User: The target is a DUF465 domain-containing protein from Hyphomicrobiales.

Target sequence: MIARLNALRTRHGILEAKIDAEHSRPRPDTIRVKILKKMRLKLRDQISRYERILVGSRRQMSSQS

Starting nanobody, numbered sequentially: QVQLVESGGGSVQAGGSLRLSCAASGYTFSIFPLGWFRQAPGKEREGVAALIVYGGTTYYADSVKGRFTVSLDNAKNTVYLQMNSLKPEDTALYYCAALADPDSDDDYGDLFDYWGQGTQVTVSA

The two are predicted to dock like this:
Amino acid sequence: MIARLNALRTRHGILEAKIDAEHSRPRPDTIRVKILKKMRLKLRDQISRYERILVGSRRQMSSQS
Amino acid sequence: QVQLVESGGGSVQAGGSLRLSCAASGYTFSIFPLGWFRQAPGKEREGVAALIVYGGTTYYADSVKGRFTVSLDNAKNTVYLQMNSLKPEDTALYYCAALADPDSDDDYGDLFDYWGQGTQVTVSA
Repeated sequence: MIARLNALRTRHGILEAKIDAEHSRPRPDTIRVKILKKMRLKLRDQISRYERILVGSRRQMSSQS
Repeated sequence: QVQLVESGGGSVQAGGSLRLSCAASGYTFSIFPLGWFRQAPGKEREGVAALIVYGGTTYYADSVKGRFTVSLDNAKNTVYLQMNSLKPEDTALYYCAALADPDSDDDYGDLFDYWGQGTQVTVSA
């Protein structure tokens, strides 16, 4: 789970860099930007789900101790 | 080992129609975005249409809006680009491209890590 979360964060950062790179082109491709931004949103949602699960697991482990 | 194969290109007169196909193996379109792109000689490659299946969203370049339609056949794992009212300006090599699995551990080089070979569309006046 932690390894998956870190992989998702890395991909999110790569997508941010690709969006910035496309916006820096003389004629940015609006279709490419829309796809990149939609995928970034999806990754953000997945990251948030994993972050909530990880916080919940820590609370549960703390209650057991 | 994702492979994308475009087909359906050809020559038509202005006002005609063509349907392009993008068949995938090792890839499931139902959960990934796909884009159609084109490149005419001497021009930059440009996005034509996109399908974001997990949100049901489609996007089109202004130059093709109302004339082109993207659709998915999950049973055949094939995405189509229906091109109507074709103009000479639509003449180009058309590519489909797919984004890698967002849950994958693999690093992305380009956003569209998987590209087809392209299919030629030629529209005569």

Expert: Every structure and outcome here is a computer prediction, not a laboratory measurement.

User: The first trial is p.Leu111Asn in CDR3. The starting binder has no reliable pose, so no contacts can be assigned. What happens to target engagement?

Expert: Probably no change. The model still cannot place the binder, and the starting design remains the current lead.

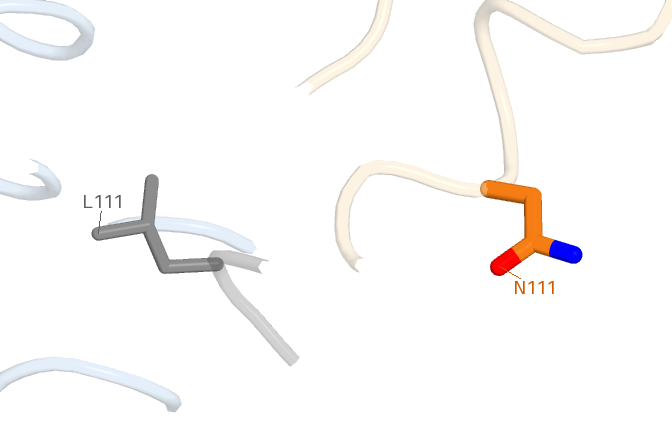
p.Leu111Asn, with the old binder overlaid on the new pose and no target residue near enough to draw; close-ups show old side chains gray, new ones orange and target residues blue. Dashes in these pictures mark polar contacts in a single prediction; the text follows the consensus of the predictions, so the two can differ.

User: True or false: p.Tyr54Asp, at a CDR2 position with no assignable contacts, weakens binding.

Expert: False; predicted binding barely shifts. The pose stays uncertain, and the edit is dropped.

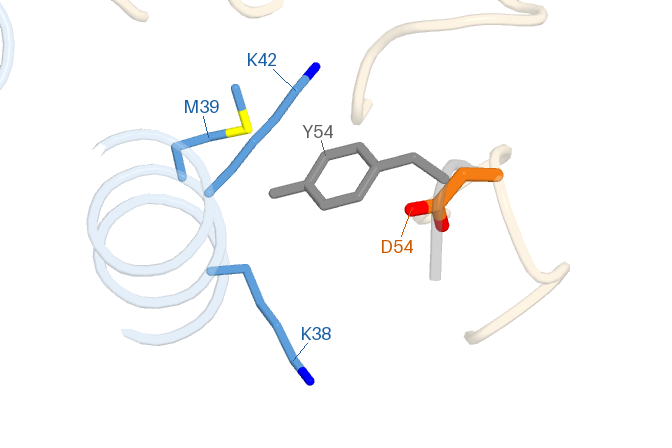
p.Tyr54Asp with target Lys38, Met39 and Lys42.

User: Is p.Pro102Val in CDR3, likewise without assignable contacts, a gain or a loss?

Expert: Seemingly neither. No dependable pose emerges, so the proline stays.

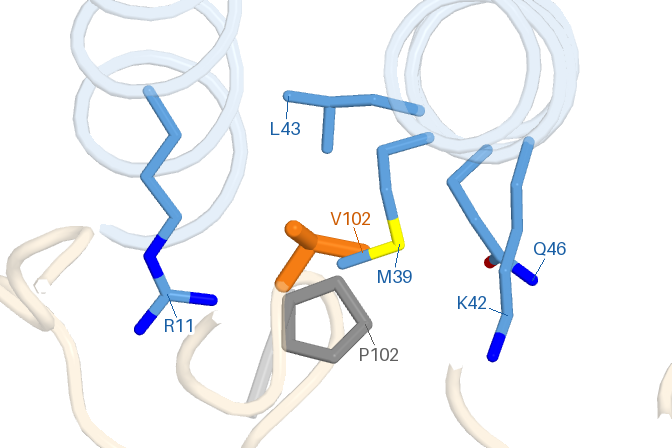
p.Pro102Val with target Arg11, Met39 and Leu43.

User: Its neighbor Asp101 has no established partners either. Label p.Asp101Trp beneficial, detrimental or neutral.

Expert: Beneficial, with a large predicted gain, making this the current lead. The binder now has a defined pose, with Trp101 against target Arg11, Ile14 and Leu15. The broad indole ring probably covers this greasy helical patch as a small, charged aspartate cannot.

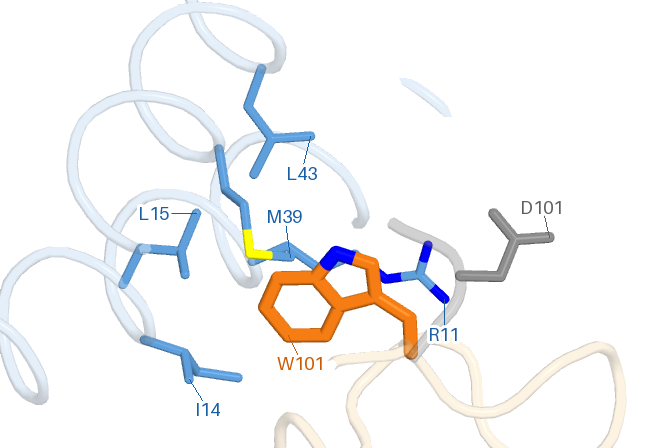
p.Asp101Trp, with the old binder overlaid on the new pose, near target Arg11, Ile14 and Leu15.

User: In that pose, binder Leu111 rests against target Lys18 and Met39. Predict the consequence of p.Leu111Glu.

Expert: Probably weaker engagement, so leucine stays. Glu111 only grazes Lys18. Despite new framework contacts, binder Asp110 loses its salt bridge to Lys18, and Trp101 slips off target Ile14. A second negative charge beside Asp110 may unsettle the loop.

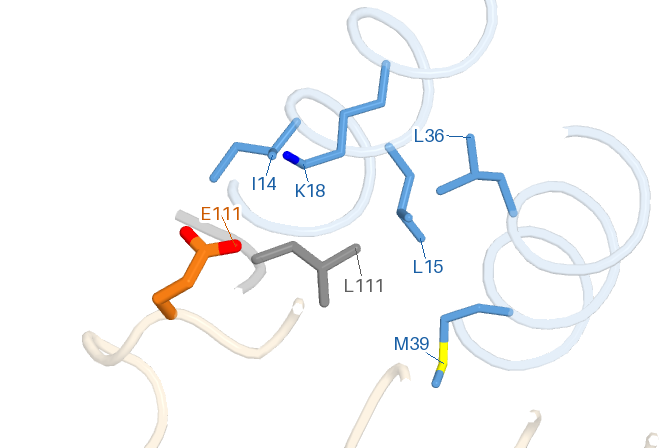
p.Leu111Glu with target Ile14, Lys18 and Met39.

User: True or false: p.Leu34Ile + p.Tyr54Leu + p.Tyr59Ala + p.Leu111Arg weakens binding. On the target, Leu34 grazes Ile35, Tyr54 meets Lys42, Tyr59 meets Lys34 and Lys38, and Leu111 meets Lys18 and Met39.

Expert: False; predicted binding hardly moves, and the set is dropped. Leu54 and Arg111 make no lasting contact, while Ile34 and Ala59 touch only lightly. New CDR1 contacts with target Lys38 and Lys42 may compensate.

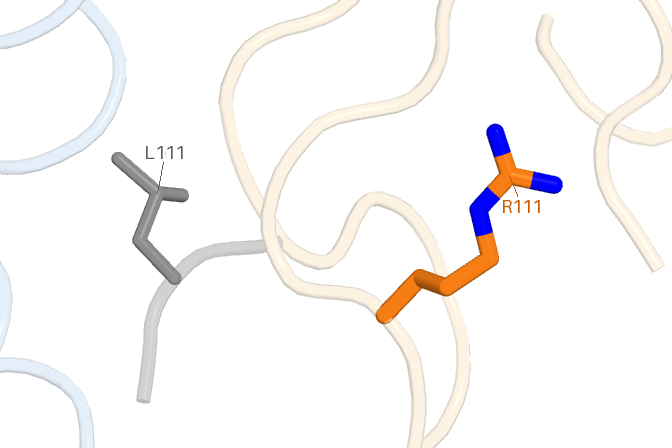
p.Leu111Arg, with the old binder overlaid on the new pose and no target residue near enough to draw.

User: Binder Tyr54 lies against target Lys42. Is p.Tyr54Trp a gain or a loss?

Expert: A predicted gain, and it joins the current lead. Trp54 keeps Lys42 and adds target Lys38 and Met39. The larger ring probably spans more of the methionine and the lysines' hydrocarbon stems.

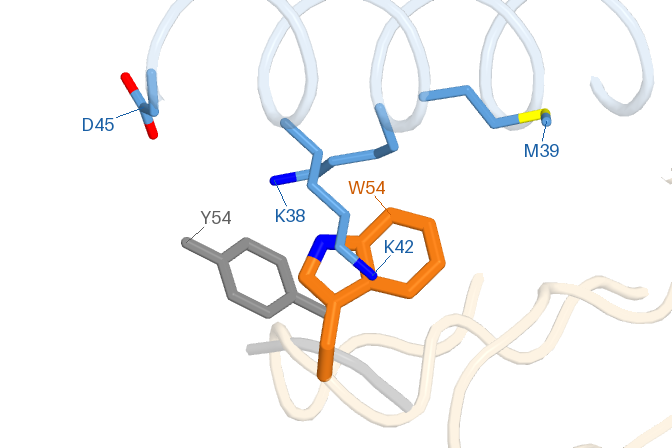
p.Tyr54Trp with target Lys38, Met39 and Lys42.

User: Which label fits p.Trp101Asp, replacing the ring that covers target Arg11, Ile14 and Leu15?

Expert: Detrimental, with a large predicted loss, so tryptophan stays. Asp101 holds no stable contact, and binder residues 107, 108 and 110 lose their partners despite new contacts elsewhere in CDR3. This suggests Trp101 anchors the loop.

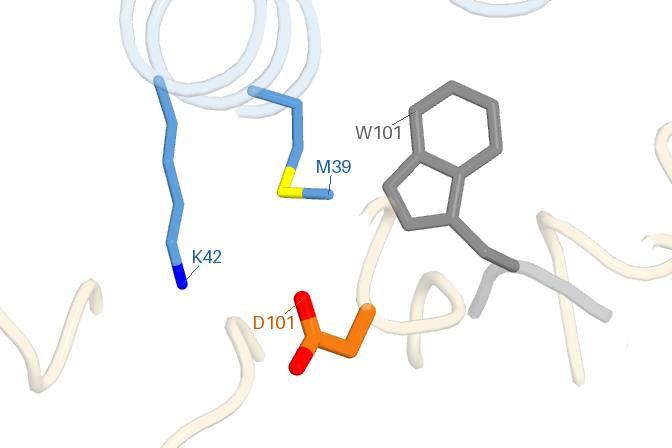
p.Trp101Asp, with the old binder overlaid on the new pose, near target Met39 and Lys42.

User: Ile31 in CDR1 makes a backbone hydrogen bond with target Lys42. What should p.Ile31Gln do to engagement?

Expert: Probably nothing, and it is not kept. Gln31 makes the same bond, which plausibly depends little on the side chain.

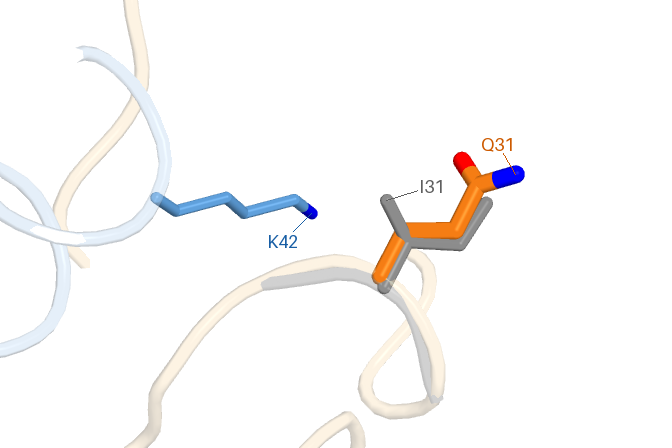
p.Ile31Gln with target Lys42.

User: Binder Pro33 sits against target Ile35 and Met39. True or false: p.Pro33Ser weakens binding.

Expert: True, binding is predicted to weaken, so proline stays. Ser33 only brushes Ile35. Although binder Phe32 gains contacts, Trp54 loses target Lys38 and Met39, and Trp101 loses Arg11. A polar hydroxyl may suit this nonpolar spot poorly, shifting both tryptophans.

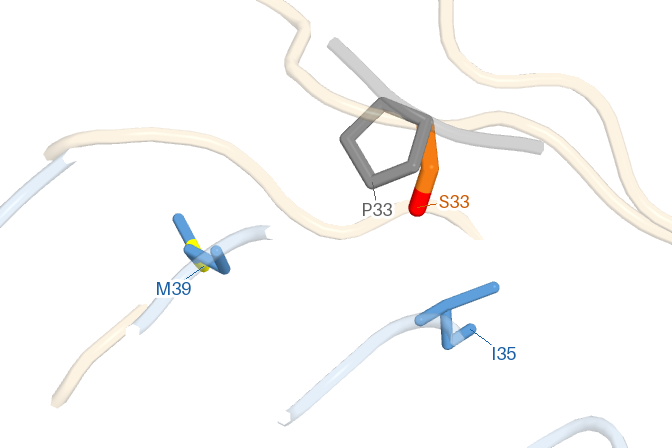
p.Pro33Ser with target Ile35 and Met39.

User: Is p.Tyr59Trp + p.Asp107Glu + p.Tyr108Gly + p.Asp110Glu a gain or a loss? On the target, Tyr59 touches Lys34 and Lys38, Asp107 touches Ala7, Tyr108 touches Thr10, and Asp110 pairs with Lys18.

Expert: Seemingly a loss, so the current lead stands. Trp59 keeps both lysines and Glu107 makes a backbone hydrogen bond with target Arg11, but Gly108 touches only lightly and Glu110 loses the salt bridge. This trial cannot single out a cause.

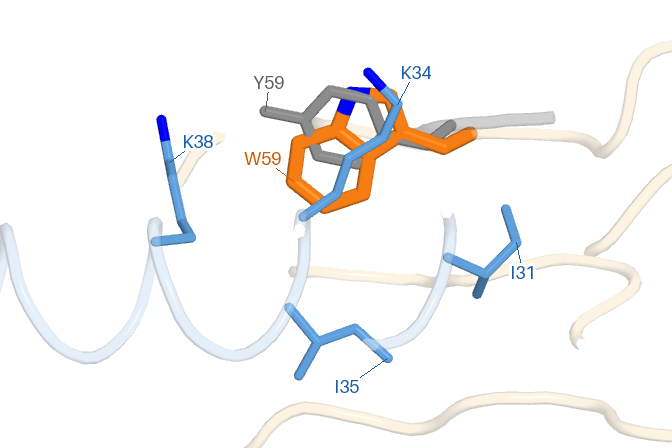
p.Tyr59Trp with target Ile31, Lys34, Ile35 and Lys38.

User: Choose a label for p.Trp54Tyr + p.Trp101Asp + p.Tyr108Phe + p.Asp110Ser. Trp54 covers target Lys38, Met39 and Lys42; Trp101 covers Arg11, Ile14 and Leu15; Tyr108 meets Thr10; and Asp110 pairs with Lys18.

Expert: Detrimental: predicted binding falls sharply, and the set is discarded. No reliable pose remains. Removing Trp101 was very costly by itself, so it probably explains much of this.

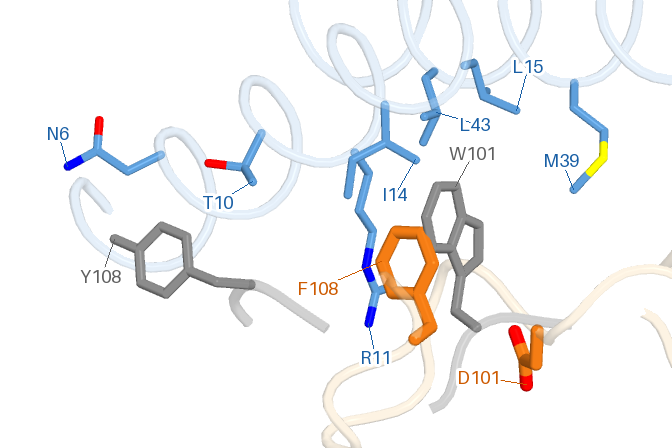
p.Tyr108Phe and p.Trp101Asp, overlaid on the earlier design's pose, near target Thr10, Arg11, Ile14 and Leu15.

User: Binder Tyr59 lies along target Lys34 and Lys38. Predict the effect of p.Tyr59Phe.

Expert: Probably no change in engagement, and tyrosine stays. Phe59 touches both lysines, suggesting the hydroxyl contributes little.

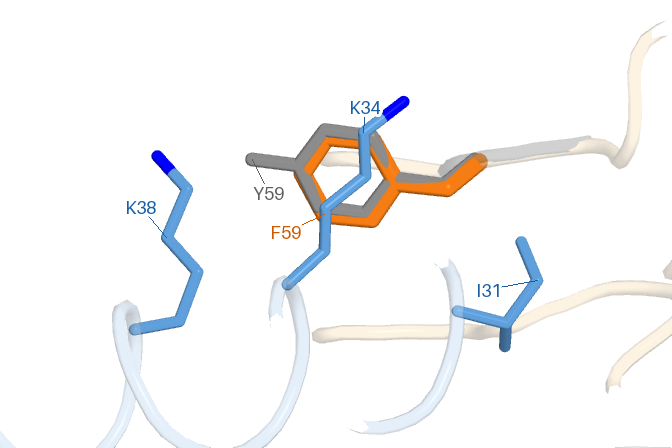
p.Tyr59Phe with target Ile31, Lys34 and Lys38.

User: True or false: p.Tyr59Trp alone, at that same two-lysine contact, weakens binding.

Expert: True, by prediction, so it is dropped. Trp59 still touches both lysines, so the contacts do not explain the loss. The bulkier ring may fit awkwardly.

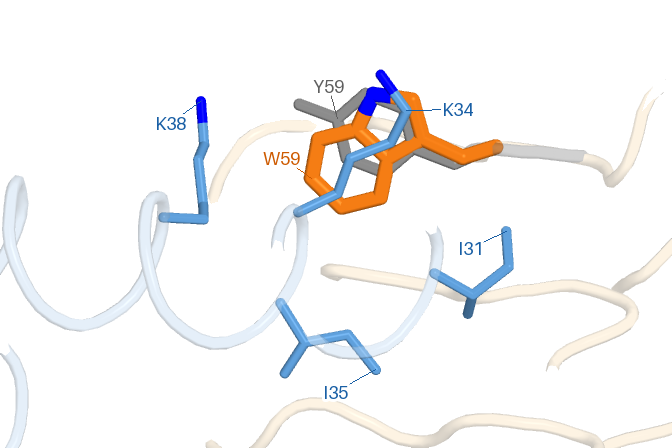
p.Tyr59Trp with target Ile31, Lys34, Ile35 and Lys38.

User: Binder Leu111 still meets target Lys18 and Met39. Is p.Leu111Val a gain or a loss?

Expert: Seemingly a wash, so leucine stays. Val111 touches target Arg11, Ile14 and Lys18, while Trp101 trades Ile14 and Leu15 for Met39. The loop appears to rearrange without net benefit.

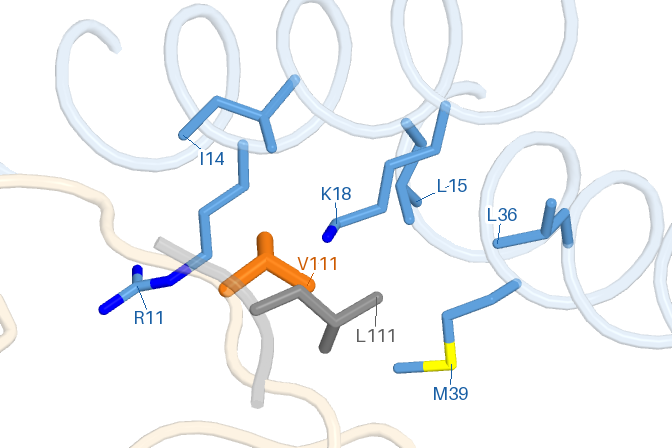
p.Leu111Val with target Arg11, Ile14, Lys18 and Met39.

User: Label p.Phe32Asn + p.Pro33Ala + p.Asp110Tyr + p.Asp113Glu. Phe32 has no lasting contact, Pro33 meets target Ile35 and Met39, and Asp110 and Asp113 form salt bridges with target Lys18 and Arg32, respectively.

Expert: Beneficial in the prediction, and all four enter the current lead. Asn32 and Trp101 now touch Met39, while Ala33 grazes Ile35 and Tyr110 grazes target Ile14. Glu113 bridges both Lys18 and Arg32, its extra length perhaps letting it take over Asp110's role. No edit was tested alone, so the credit belongs to the set.

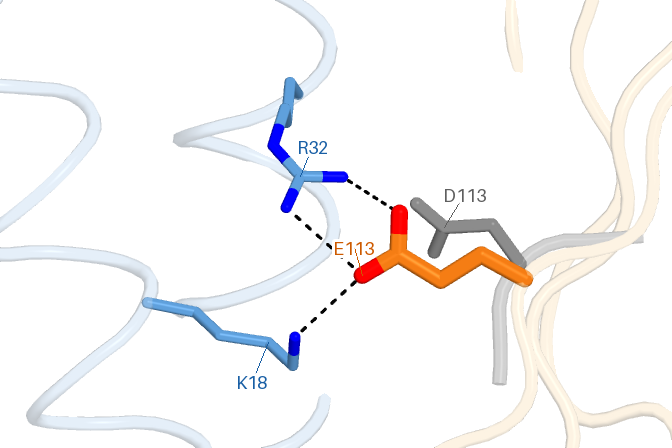
p.Asp113Glu with target Lys18 and Arg32.

User: Predict the consequence of p.Trp54Tyr + p.Trp101Asp + p.Tyr110Ser + p.Glu113Asp. Trp54 now covers target Lys38 and Lys42; Trp101 covers Arg11, Ile14, Leu15 and Met39; Tyr110 grazes Ile14; and Glu113 pairs with Lys18 and Arg32.

Expert: Probably much weaker engagement, so the current lead stands. The model can no longer place the binder reliably. Losing Trp101 is again the likeliest cause, though the other edits may contribute.

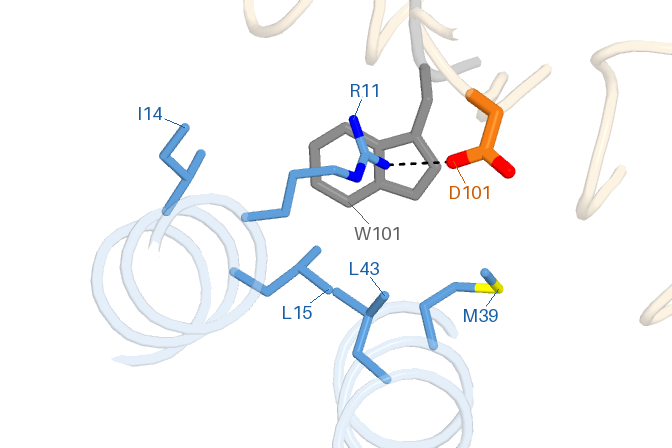
p.Trp101Asp with target Arg11, Ile14, Leu15 and Met39.

User: Which design is best overall?

Expert: The one carrying p.Phe32Asn + p.Pro33Ala + p.Tyr54Trp + p.Asp101Trp + p.Asp110Tyr + p.Asp113Glu. Its modelled interface is confident, and its predicted binding is far better than the start's.

Final sequence: QVQLVESGGGSVQAGGSLRLSCAASGYTFSINALGWFRQAPGKEREGVAALIVWGGTTYYADSVKGRFTVSLDNAKNTVYLQMNSLKPEDTALYYCAALAWPDSDDDYGYLFEYWGQGTQVTVSA

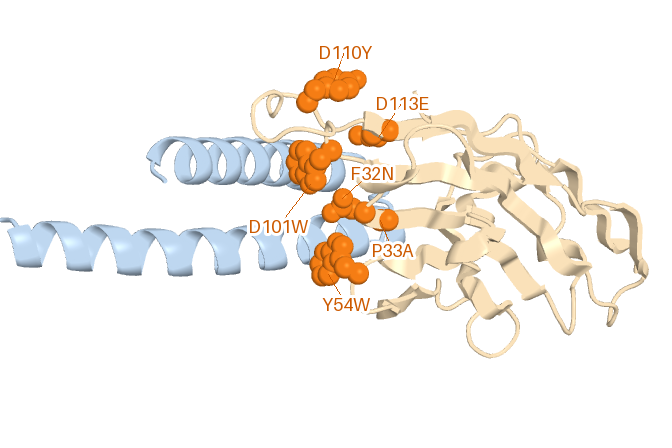
The final complex, with the target pale blue, the binder pale orange and side chains that differ from the start as orange spheres.

User: What does this target want from a binder?

Expert: The predictions chiefly favor tryptophan at binder position 101, covering target Arg11, Ile14, Leu15 and Met39. They also favor tryptophan at 54, against target Lys38 and Lys42, and tyrosine or phenylalanine at 59, beside target Lys34. Small or aliphatic binder residues fill in: Ala50 and Ile52 against target Ile35, Leu99 against Met39, and Leu111 against Lys18.

Around this core, acidic binder side chains meet the target's positive charges: Glu113 with Lys18 and Arg32, Asp105 with Arg4, and framework Glu44 with Arg25. None of these pairings was tested alone.

Acidity does not help everywhere, however. The predictions disfavor aspartate at binder position 101 most of all, and also glutamate at 111, serine at 33 and tryptophan at 59.